# Nanobody variants against a dephospho-CoA kinase domain protein

Target, dephospho-CoA kinase domain containing, isoform CRA_c (Amniota), possibly a single domain: MFLVGLTGGIASGKSSVIQVFQQLGCAVIDVDVIARHIVQPGCPAHRRIVEAFGTEVLLENGDINRKVLGDLIFNQPDRRQLLNSITHPEIRKEMMKETFKYFLRAGNVPTRLLVSTSF

Starting nanobody: QVQLVESGGGLVQAGGSLRLSCAASGSISSIDNMGWYRQAPGKERELVAAIQLELGRTYYADSVKGRFTISRDNAKNTVYLQMNSLKPEDTAVYYCAAEGFLFISSYWGQGTQVTVSS

The two are predicted to dock like this:
């Protein structure tokens, strides 16, 4: 099993590369799915977001209001950097767990290319 | 996963107009904003225009303000860049871009060439 991380600047063509890997049957870790999971109430990132941005960024049910939080960081580099400092460590932890699950499944199964979406 | 498909590029005379389209498909509920970047040969790529999909807030680079308009069609999950009063310095490859949940992921189209002849 190979782990391939895709990284690059804006306009690098990463989405096209990921589509080719998917067409070749590679597994892909979807960072947006992970991101939704790690910001749920009860997770460390949720508490830290509330500490940094206030309860104004929550829906009535306690979930992150992505529209309100997205508006606060839209074209706001400092606020975007702050949010990333909270979310990226938790995303990396979850990606490592997902990678480990594939590593455990690689016993007698043919080696597969594991591709992560970049963030 | 999100796929972006651009269309509408081409060759146009200075003073003319073009309309670029970017259709999004796949996990489109995950997209929080979309925009257009451009890169001319030998220059850094630059953000041209962006739109926050839910609230409709827009952004324009100073070099295109008043000439370009970004808009969206919610029913088609498509973002448009209307480019009016085109100048030779607008010549570039234009890229559609989208950012996912809380701007964590980014997705890019293949790019479309816009050439403005004098």

The site is mostly helical. Binder CDR3 lies across target A35, V39, L69, I73 and I91, while CDR2 covers target F74. Binder D32, R57 and E99 form salt bridges with target R66, D71 and R80, respectively.

Structures and changes in binding are all predicted here, never measured. Numbering is sequential along each chain, not by an antibody scheme. Mutations are always in the binder and are made on the incumbent, the best design so far, which stays unless a variant beats it.

## 1. S29N, F103V

The S29 backbone hydrogen-bonds to target R66, and F103 rests against target G70, I73, F74 and R80. Together, S29N and F103V likely make a looser binder than the starting design, by prediction. N29 keeps the backbone bond, but V103 loses target G70 and F74, suggesting that valine is too small to span this patch.

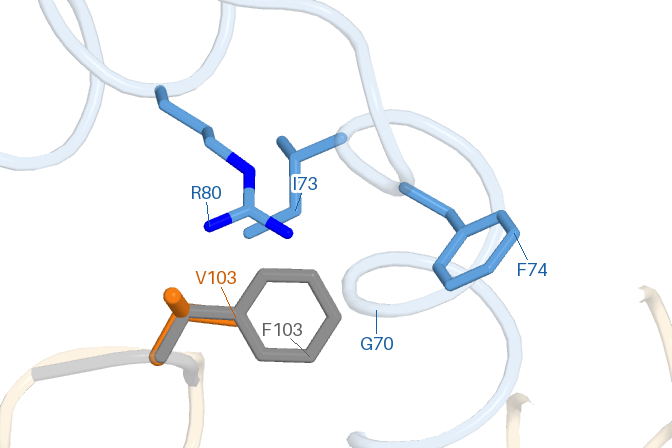
F103V with target G70, I73, F74 and R80, showing the old side chain in gray, the new in orange and the target in blue. Throughout, dashed lines are the polar contacts of just the one model drawn; the discussion ignores those that don't recur across predictions.

## 2. E54K, Y59H, I104Q

E54 pairs with target K67, Y59 touches target F74 and N75, and I104 meets target T87, I91 and F119. Once these mutations are in, predicted affinity is lower. H59 hydrogen-bonds to target N75, and Q104 to target N84, T87 and H88. Those bonds may not repay burying a polar group, and K54 trades a salt bridge for like charge near target R66.

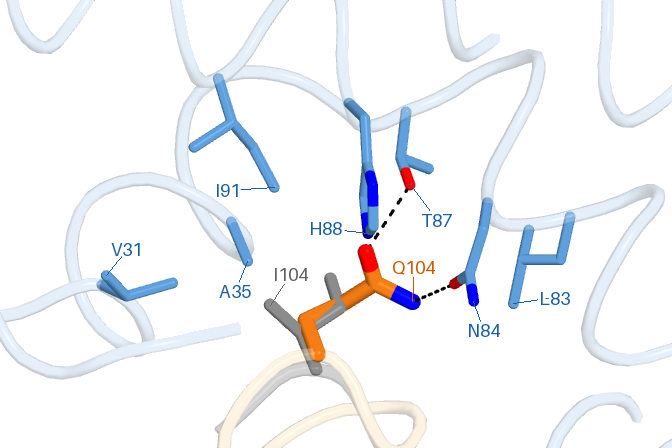
I104Q with target N84, T87, H88 and I91.

## 3. S29D, E99R, S106G

S29 bonds to target R66, E99 pairs with target R80, and S106 grazes target K14 and S118. With these mutations in place, the target is predicted to be engaged far worse. No reliable pose emerges, though repulsion between R99 and target R80 is a plausible cause.

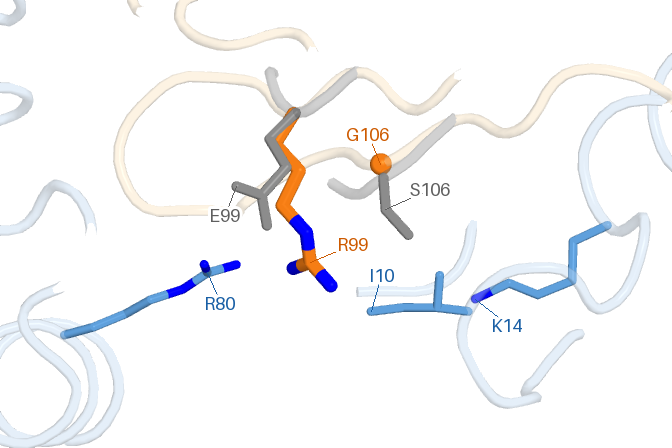
E99R and S106G overlaid on the incumbent's pose, with target I10, K14 and R80.

## 4. G100V, Y107L

G100 skims target D32, to which Y107 hydrogen-bonds. The pair renders the binder far less potent at binding in the model. The complex cannot be placed confidently. Leucine lacks the hydroxyl, and valine may restrict a loop shape that glycine allows.

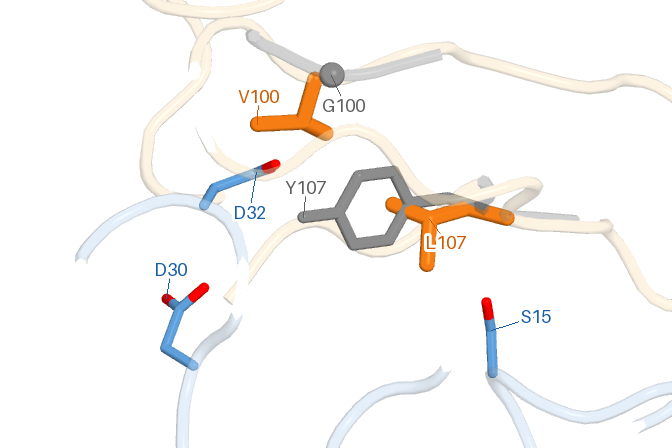
Y107L and G100V overlaid on the incumbent's pose, with target S15, D30 and D32.

## 5. L102G, S106T

L102 lies against target R66 and L69, while S106 is peripheral. The substitutions sharply reduce predicted affinity and leave the pose uncertain. Glycine probably removes useful packing and loosens CDR3, although T106 may contribute.

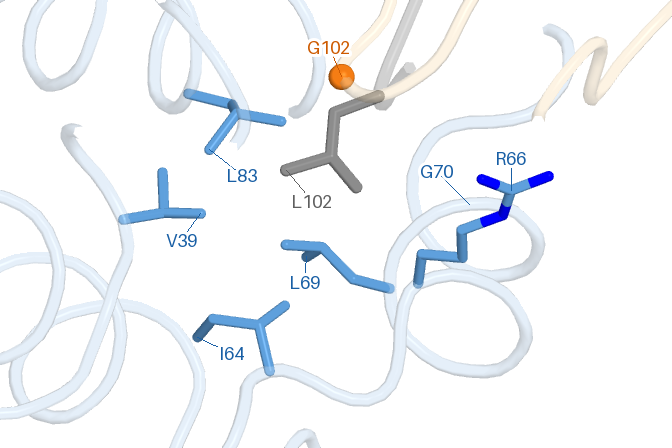
L102G overlaid on the incumbent's pose, with target R66, L69 and L83.

## 6. R57K, F103G

R57 pairs with target D71 and touches target F74, and F103 covers target G70, I73, F74 and R80. This variant is predicted to bind far worse, with no dependable pose. Lysine preserves the charge, so deleting the ring is the likelier cause.

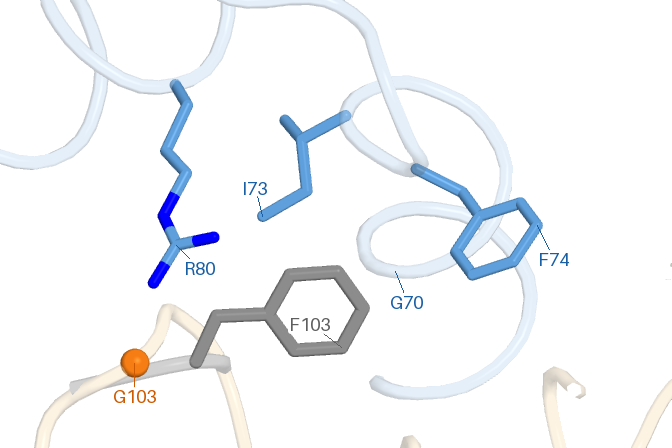
F103G overlaid on the incumbent's pose, with target G70, I73, F74 and R80.

## 7. D32S, E99M

Binder D32 and E99 pair with target R66 and R80. By prediction, replacing both makes a far looser binder than the incumbent. The geometry is unresolved, but neither new side chain can offset an arginine's charge, which suggests that at least one bridge matters.

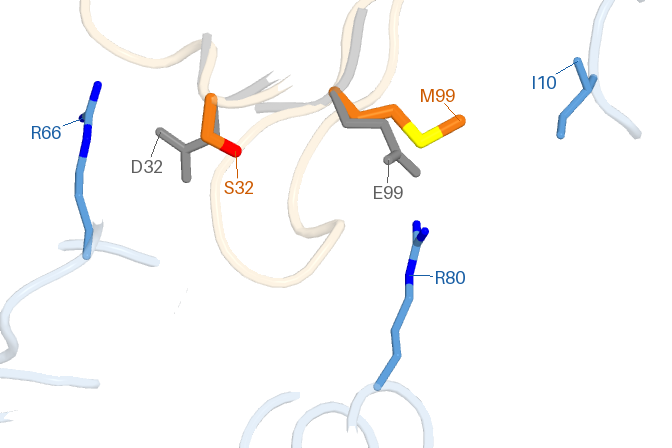
E99M and D32S overlaid on the incumbent's pose, with target R66 and R80.

## 8. A50V, Q52H, F103Y

A50, Q52 and F103 all touch target F74. Once these mutations are in, computed affinity is higher, and this variant becomes the incumbent. All three positions keep that contact. Y103 adds a hydrogen bond to the target G70 backbone, and its own backbone bonds to target R80, while binder E54 loses its salt bridge. The added hydroxyl or a snugger fit around target F74 could explain the gain.

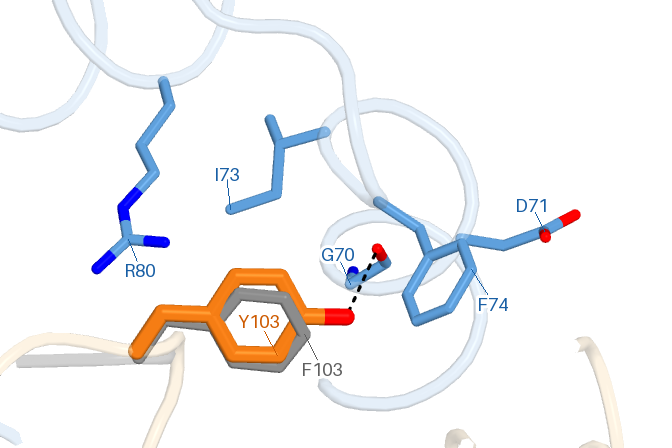
F103Y with target G70, I73, F74 and R80.

## 9. S30R, V50S, L102I

The S30 backbone bonds to target R66, V50 touches target F74, and L102 meets target R66 and L69. With these mutations in place, modelled engagement is worse. R30 pairs with target D30 and I102 adds target L83, so the contacts offer no clear explanation. Polar S50 may suit target F74 less well than valine.

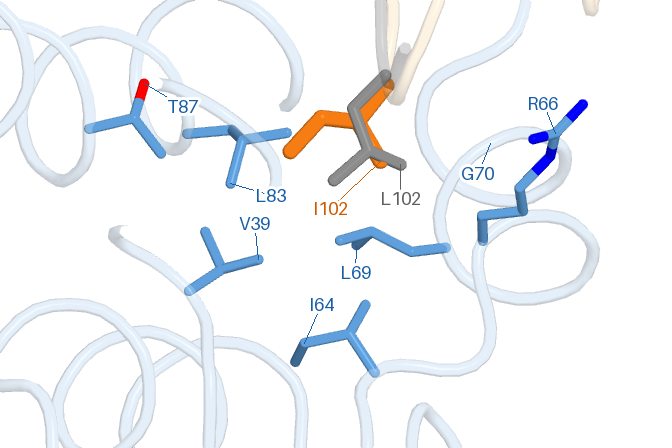
L102I with target R66, L69 and L83.

## 10. S29E, E54Y, F101T

S29 now only brushes the target, E54 touches target K67, and F101 covers target A35, R36, V39 and R66. The mutations are predicted to render the binder less potent at binding. The E29 backbone bonds to target R66, and Y54 keeps target K67. T101 hydrogen-bonds to target R36 but loses target V39, perhaps a poor exchange for the ring's nonpolar surface.

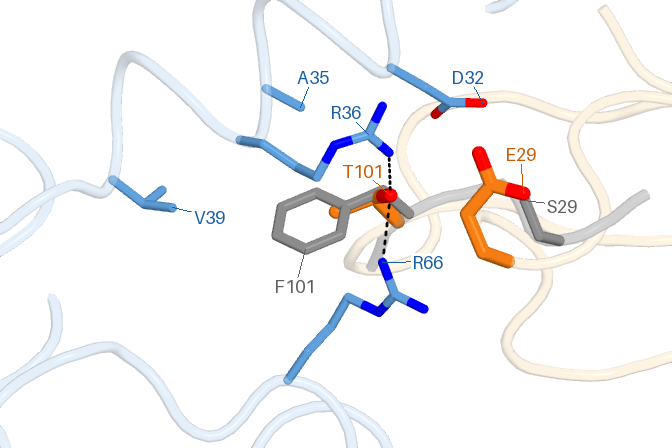
F101T and S29E with target A35, R36, V39 and R66.

## 11. R57K, S105T, Y107S

R57 pairs with target D71, while S105 and Y107 hydrogen-bond to target D32. The substitutions enhance predicted affinity, and all three carry forward. K57 keeps the salt bridge, but both hydrogen bonds to target D32 disappear. The pose shifts, bringing binder Y59 onto target P77 and binder L102 onto target V39 and I64. This packing may outweigh the lost bonds. Tolerance of K57 here also points toward F103G as the problem in variant 6.

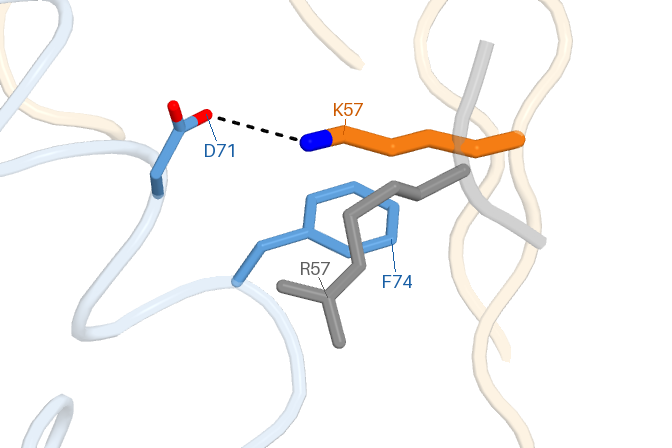
R57K with target D71 and F74.

## 12. K57V, F101V, S106L

K57 pairs with target D71, F101 covers the helix around target A35, and S106 grazes target T117. This variant is expected to bind far worse, and it yields no trustworthy pose. Losing both a charge pair and an aromatic surface is a likely reason.

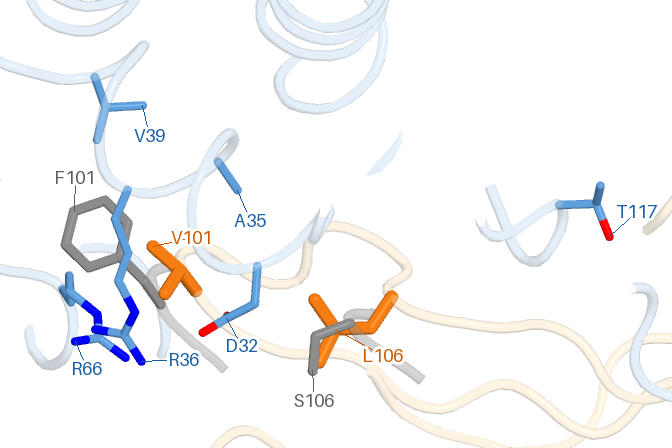
F101V and S106L overlaid on the incumbent's pose, with target A35, R36, V39 and T117.

## 13. T58Y, Y103F, I104L

T58 skims target F74, Y103 covers target G70, I73 and F74, and I104 meets target T87 and I91. The mutations make a far looser binder in the model. In a shifted pose, F103 trades target G70 for R80, and L104 trades target I91 for A35. Even conservative changes may reseat CDR3, though bulky Y58 could share the blame.

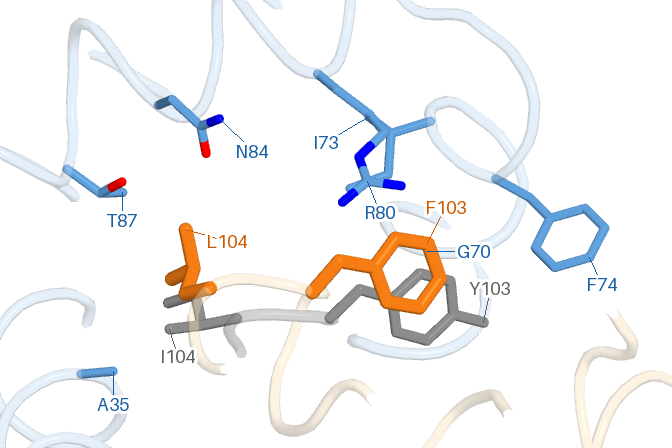
I104L and Y103F with target A35, I73, F74 and T87.

## 14. Y103I, I104M

Y103 lies beside target F74, and I104 against target T87 and I91. Once both are replaced, predicted affinity is lower. The pose moves and M104 reaches additional target residues, A35, V39 and H88, but I103 loses target G70 and F74. As with valine, a branched side chain seems unable to replace the ring.

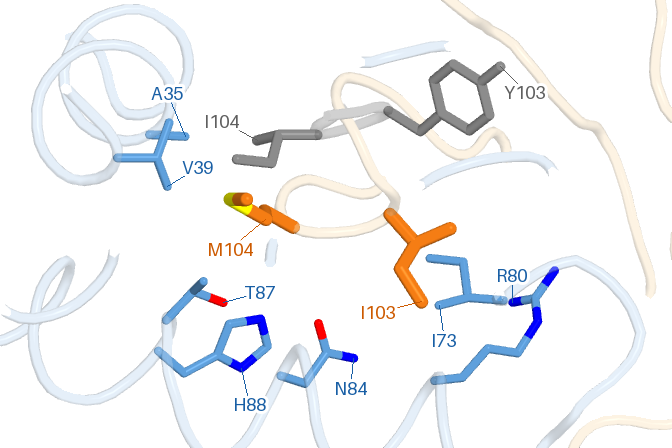
I104M and Y103I with target A35, I73, R80 and H88.

## 15. Y59K, Y103Q, T105L

Y59 touches target N75 and P77, Y103 covers target G70, I73 and F74, and T105 grazes target T117. With these mutations in place, computed engagement is far worse. The pose shifts, and L105 gains packing around target V31 and F119, while K59 loses target P77. Q103 hydrogen-bonds to target G70 but leaves target F74, suggesting that the bond cannot substitute for aromatic packing.

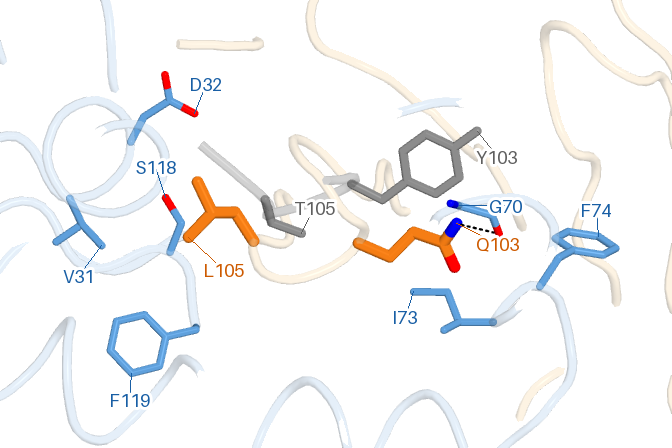
Y103Q and T105L with target V31, G70, F74 and F119.

## 16. Y59R, I104M, T105N

Y59 rests on target N75 and P77, I104 on target T87 and I91, and T105 is peripheral. The mutations render the binder far less potent in predicted binding. As the pose moves, N105 meets target D32, M104 loses target I91, and R59 leaves target P77 and sits near target R80. Repulsion and lost packing probably combine.

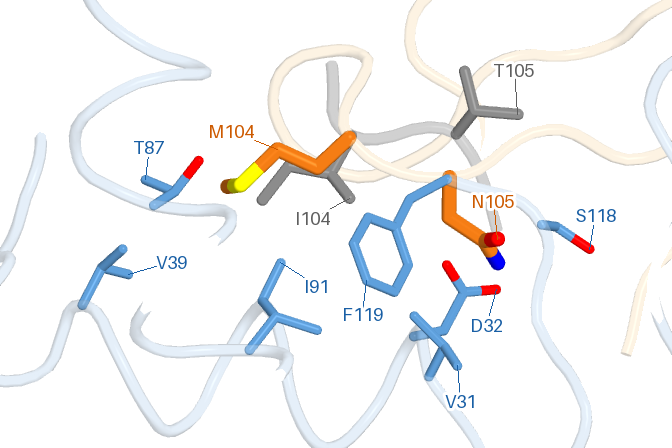
I104M and T105N with target D32, T87 and I91.

## 17. N33A, T58I

N33 presses against target F74, which T58 only brushes. The substitutions enhance modelled affinity, giving a new incumbent. Both new residues make only marginal contact with target F74, and binder L102 exchanges target V39 for L83. These contacts do not explain the gain well, though less polar surroundings may suit the target's ring.

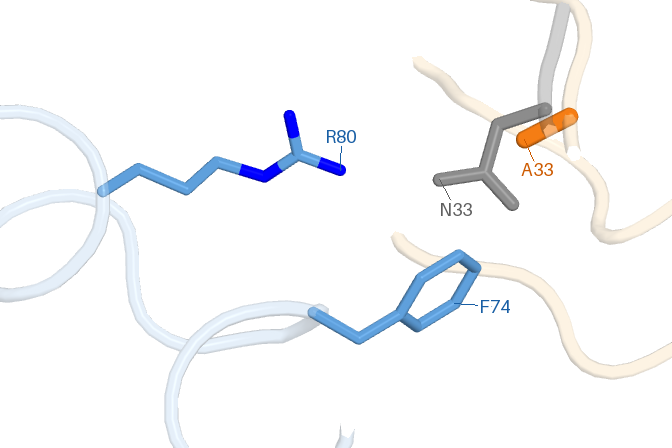
N33A with target F74 and R80.

## 18. D32S, I58Y, Y103L

Binder D32 pairs with target R66, I58 skims target F74, and Y103 covers target G70, I73 and F74. This variant is predicted to bind far worse. S32 has no stable partner, L103 loses target G70, and Y58 stays marginal. The broken salt bridge is a plausible contributor, as in variant 7, but neither variant isolates it.

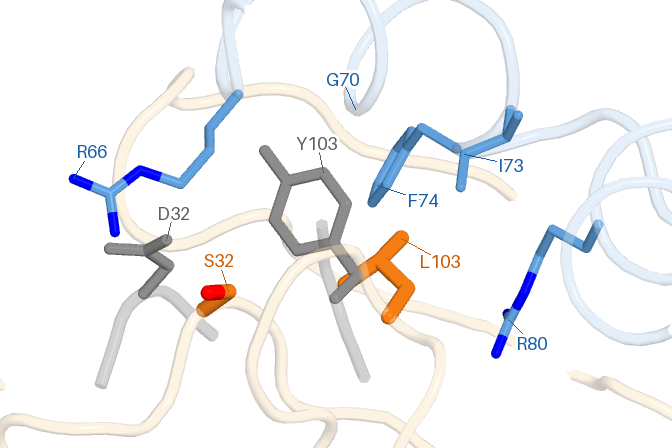
Y103L and D32S with target R66, G70, I73 and F74.

## 19. V50Q, K57T, Y59A

V50 touches target F74, K57 pairs with target D71, and Y59 covers target N75 and P77. The mutations are expected to make a far looser binder than the incumbent. Q50 hydrogen-bonds to target R80, but T57 loses the salt bridge and A59 scarcely reaches the target. One new bond apparently cannot replace this CDR2 grip.

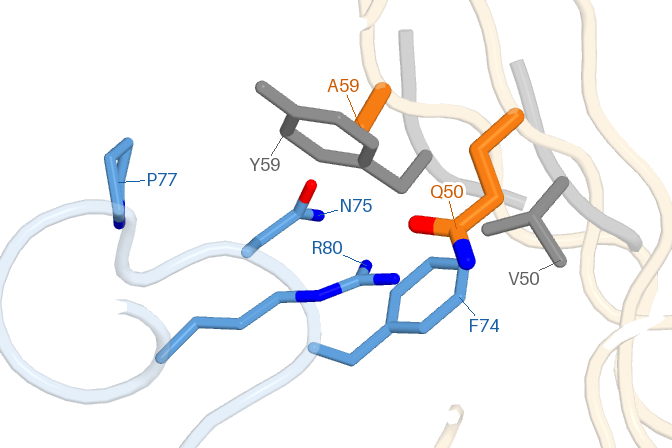
V50Q and Y59A with target F74, N75, P77 and R80.

## The final design

Variant 17 is the best overall and is predicted to bind far better than the start, with a confidently modelled interface. It carries N33A, A50V, Q52H, R57K, T58I, F103Y, S105T and Y107S.

Final sequence: QVQLVESGGGLVQAGGSLRLSCAASGSISSIDAMGWYRQAPGKERELVAVIHLELGKIYYADSVKGRFTISRDNAKNTVYLQMNSLKPEDTAVYYCAAEGFLYITSSWGQGTQVTVSS

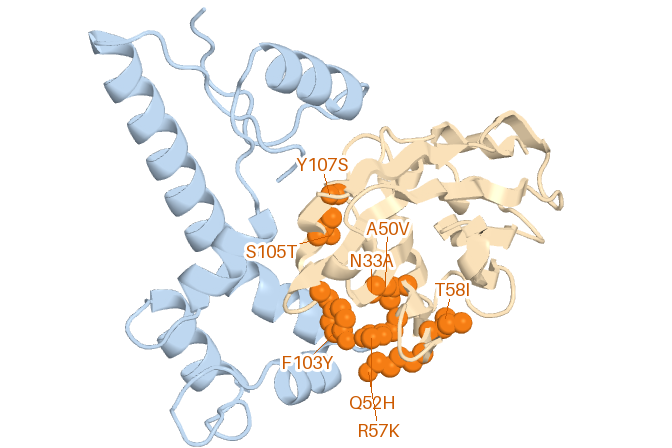
The final complex, with the target pale blue, the binder pale orange and side chains that differ from the start as orange spheres.

## What this target wants

Every variant combines mutations, so preferences at single positions are inferences. The predictions favor a hydrophobic CDR3 core: aromatic F101 on target A35 and V39, aliphatic L102 on target L69, tyrosine at 103 across target G70, I73 and F74, and isoleucine at 104 on target T87 and I91. In CDR2, they favor V50 and H52 against target F74, and a tyrosine at 59 reaching target N75 and P77.

Around this core, they favor complementary charges: acids at binder 32 and 99 for target R66 and R80, and a base at binder 57 for target D71. The hydrogen bonds from binder 105 and 107 appear dispensable. The predictions disfavor removing the rings at binder 59, 101 or 103, placing positive charge near the target's arginines, and trading nonpolar packing for extra hydrogen bonds.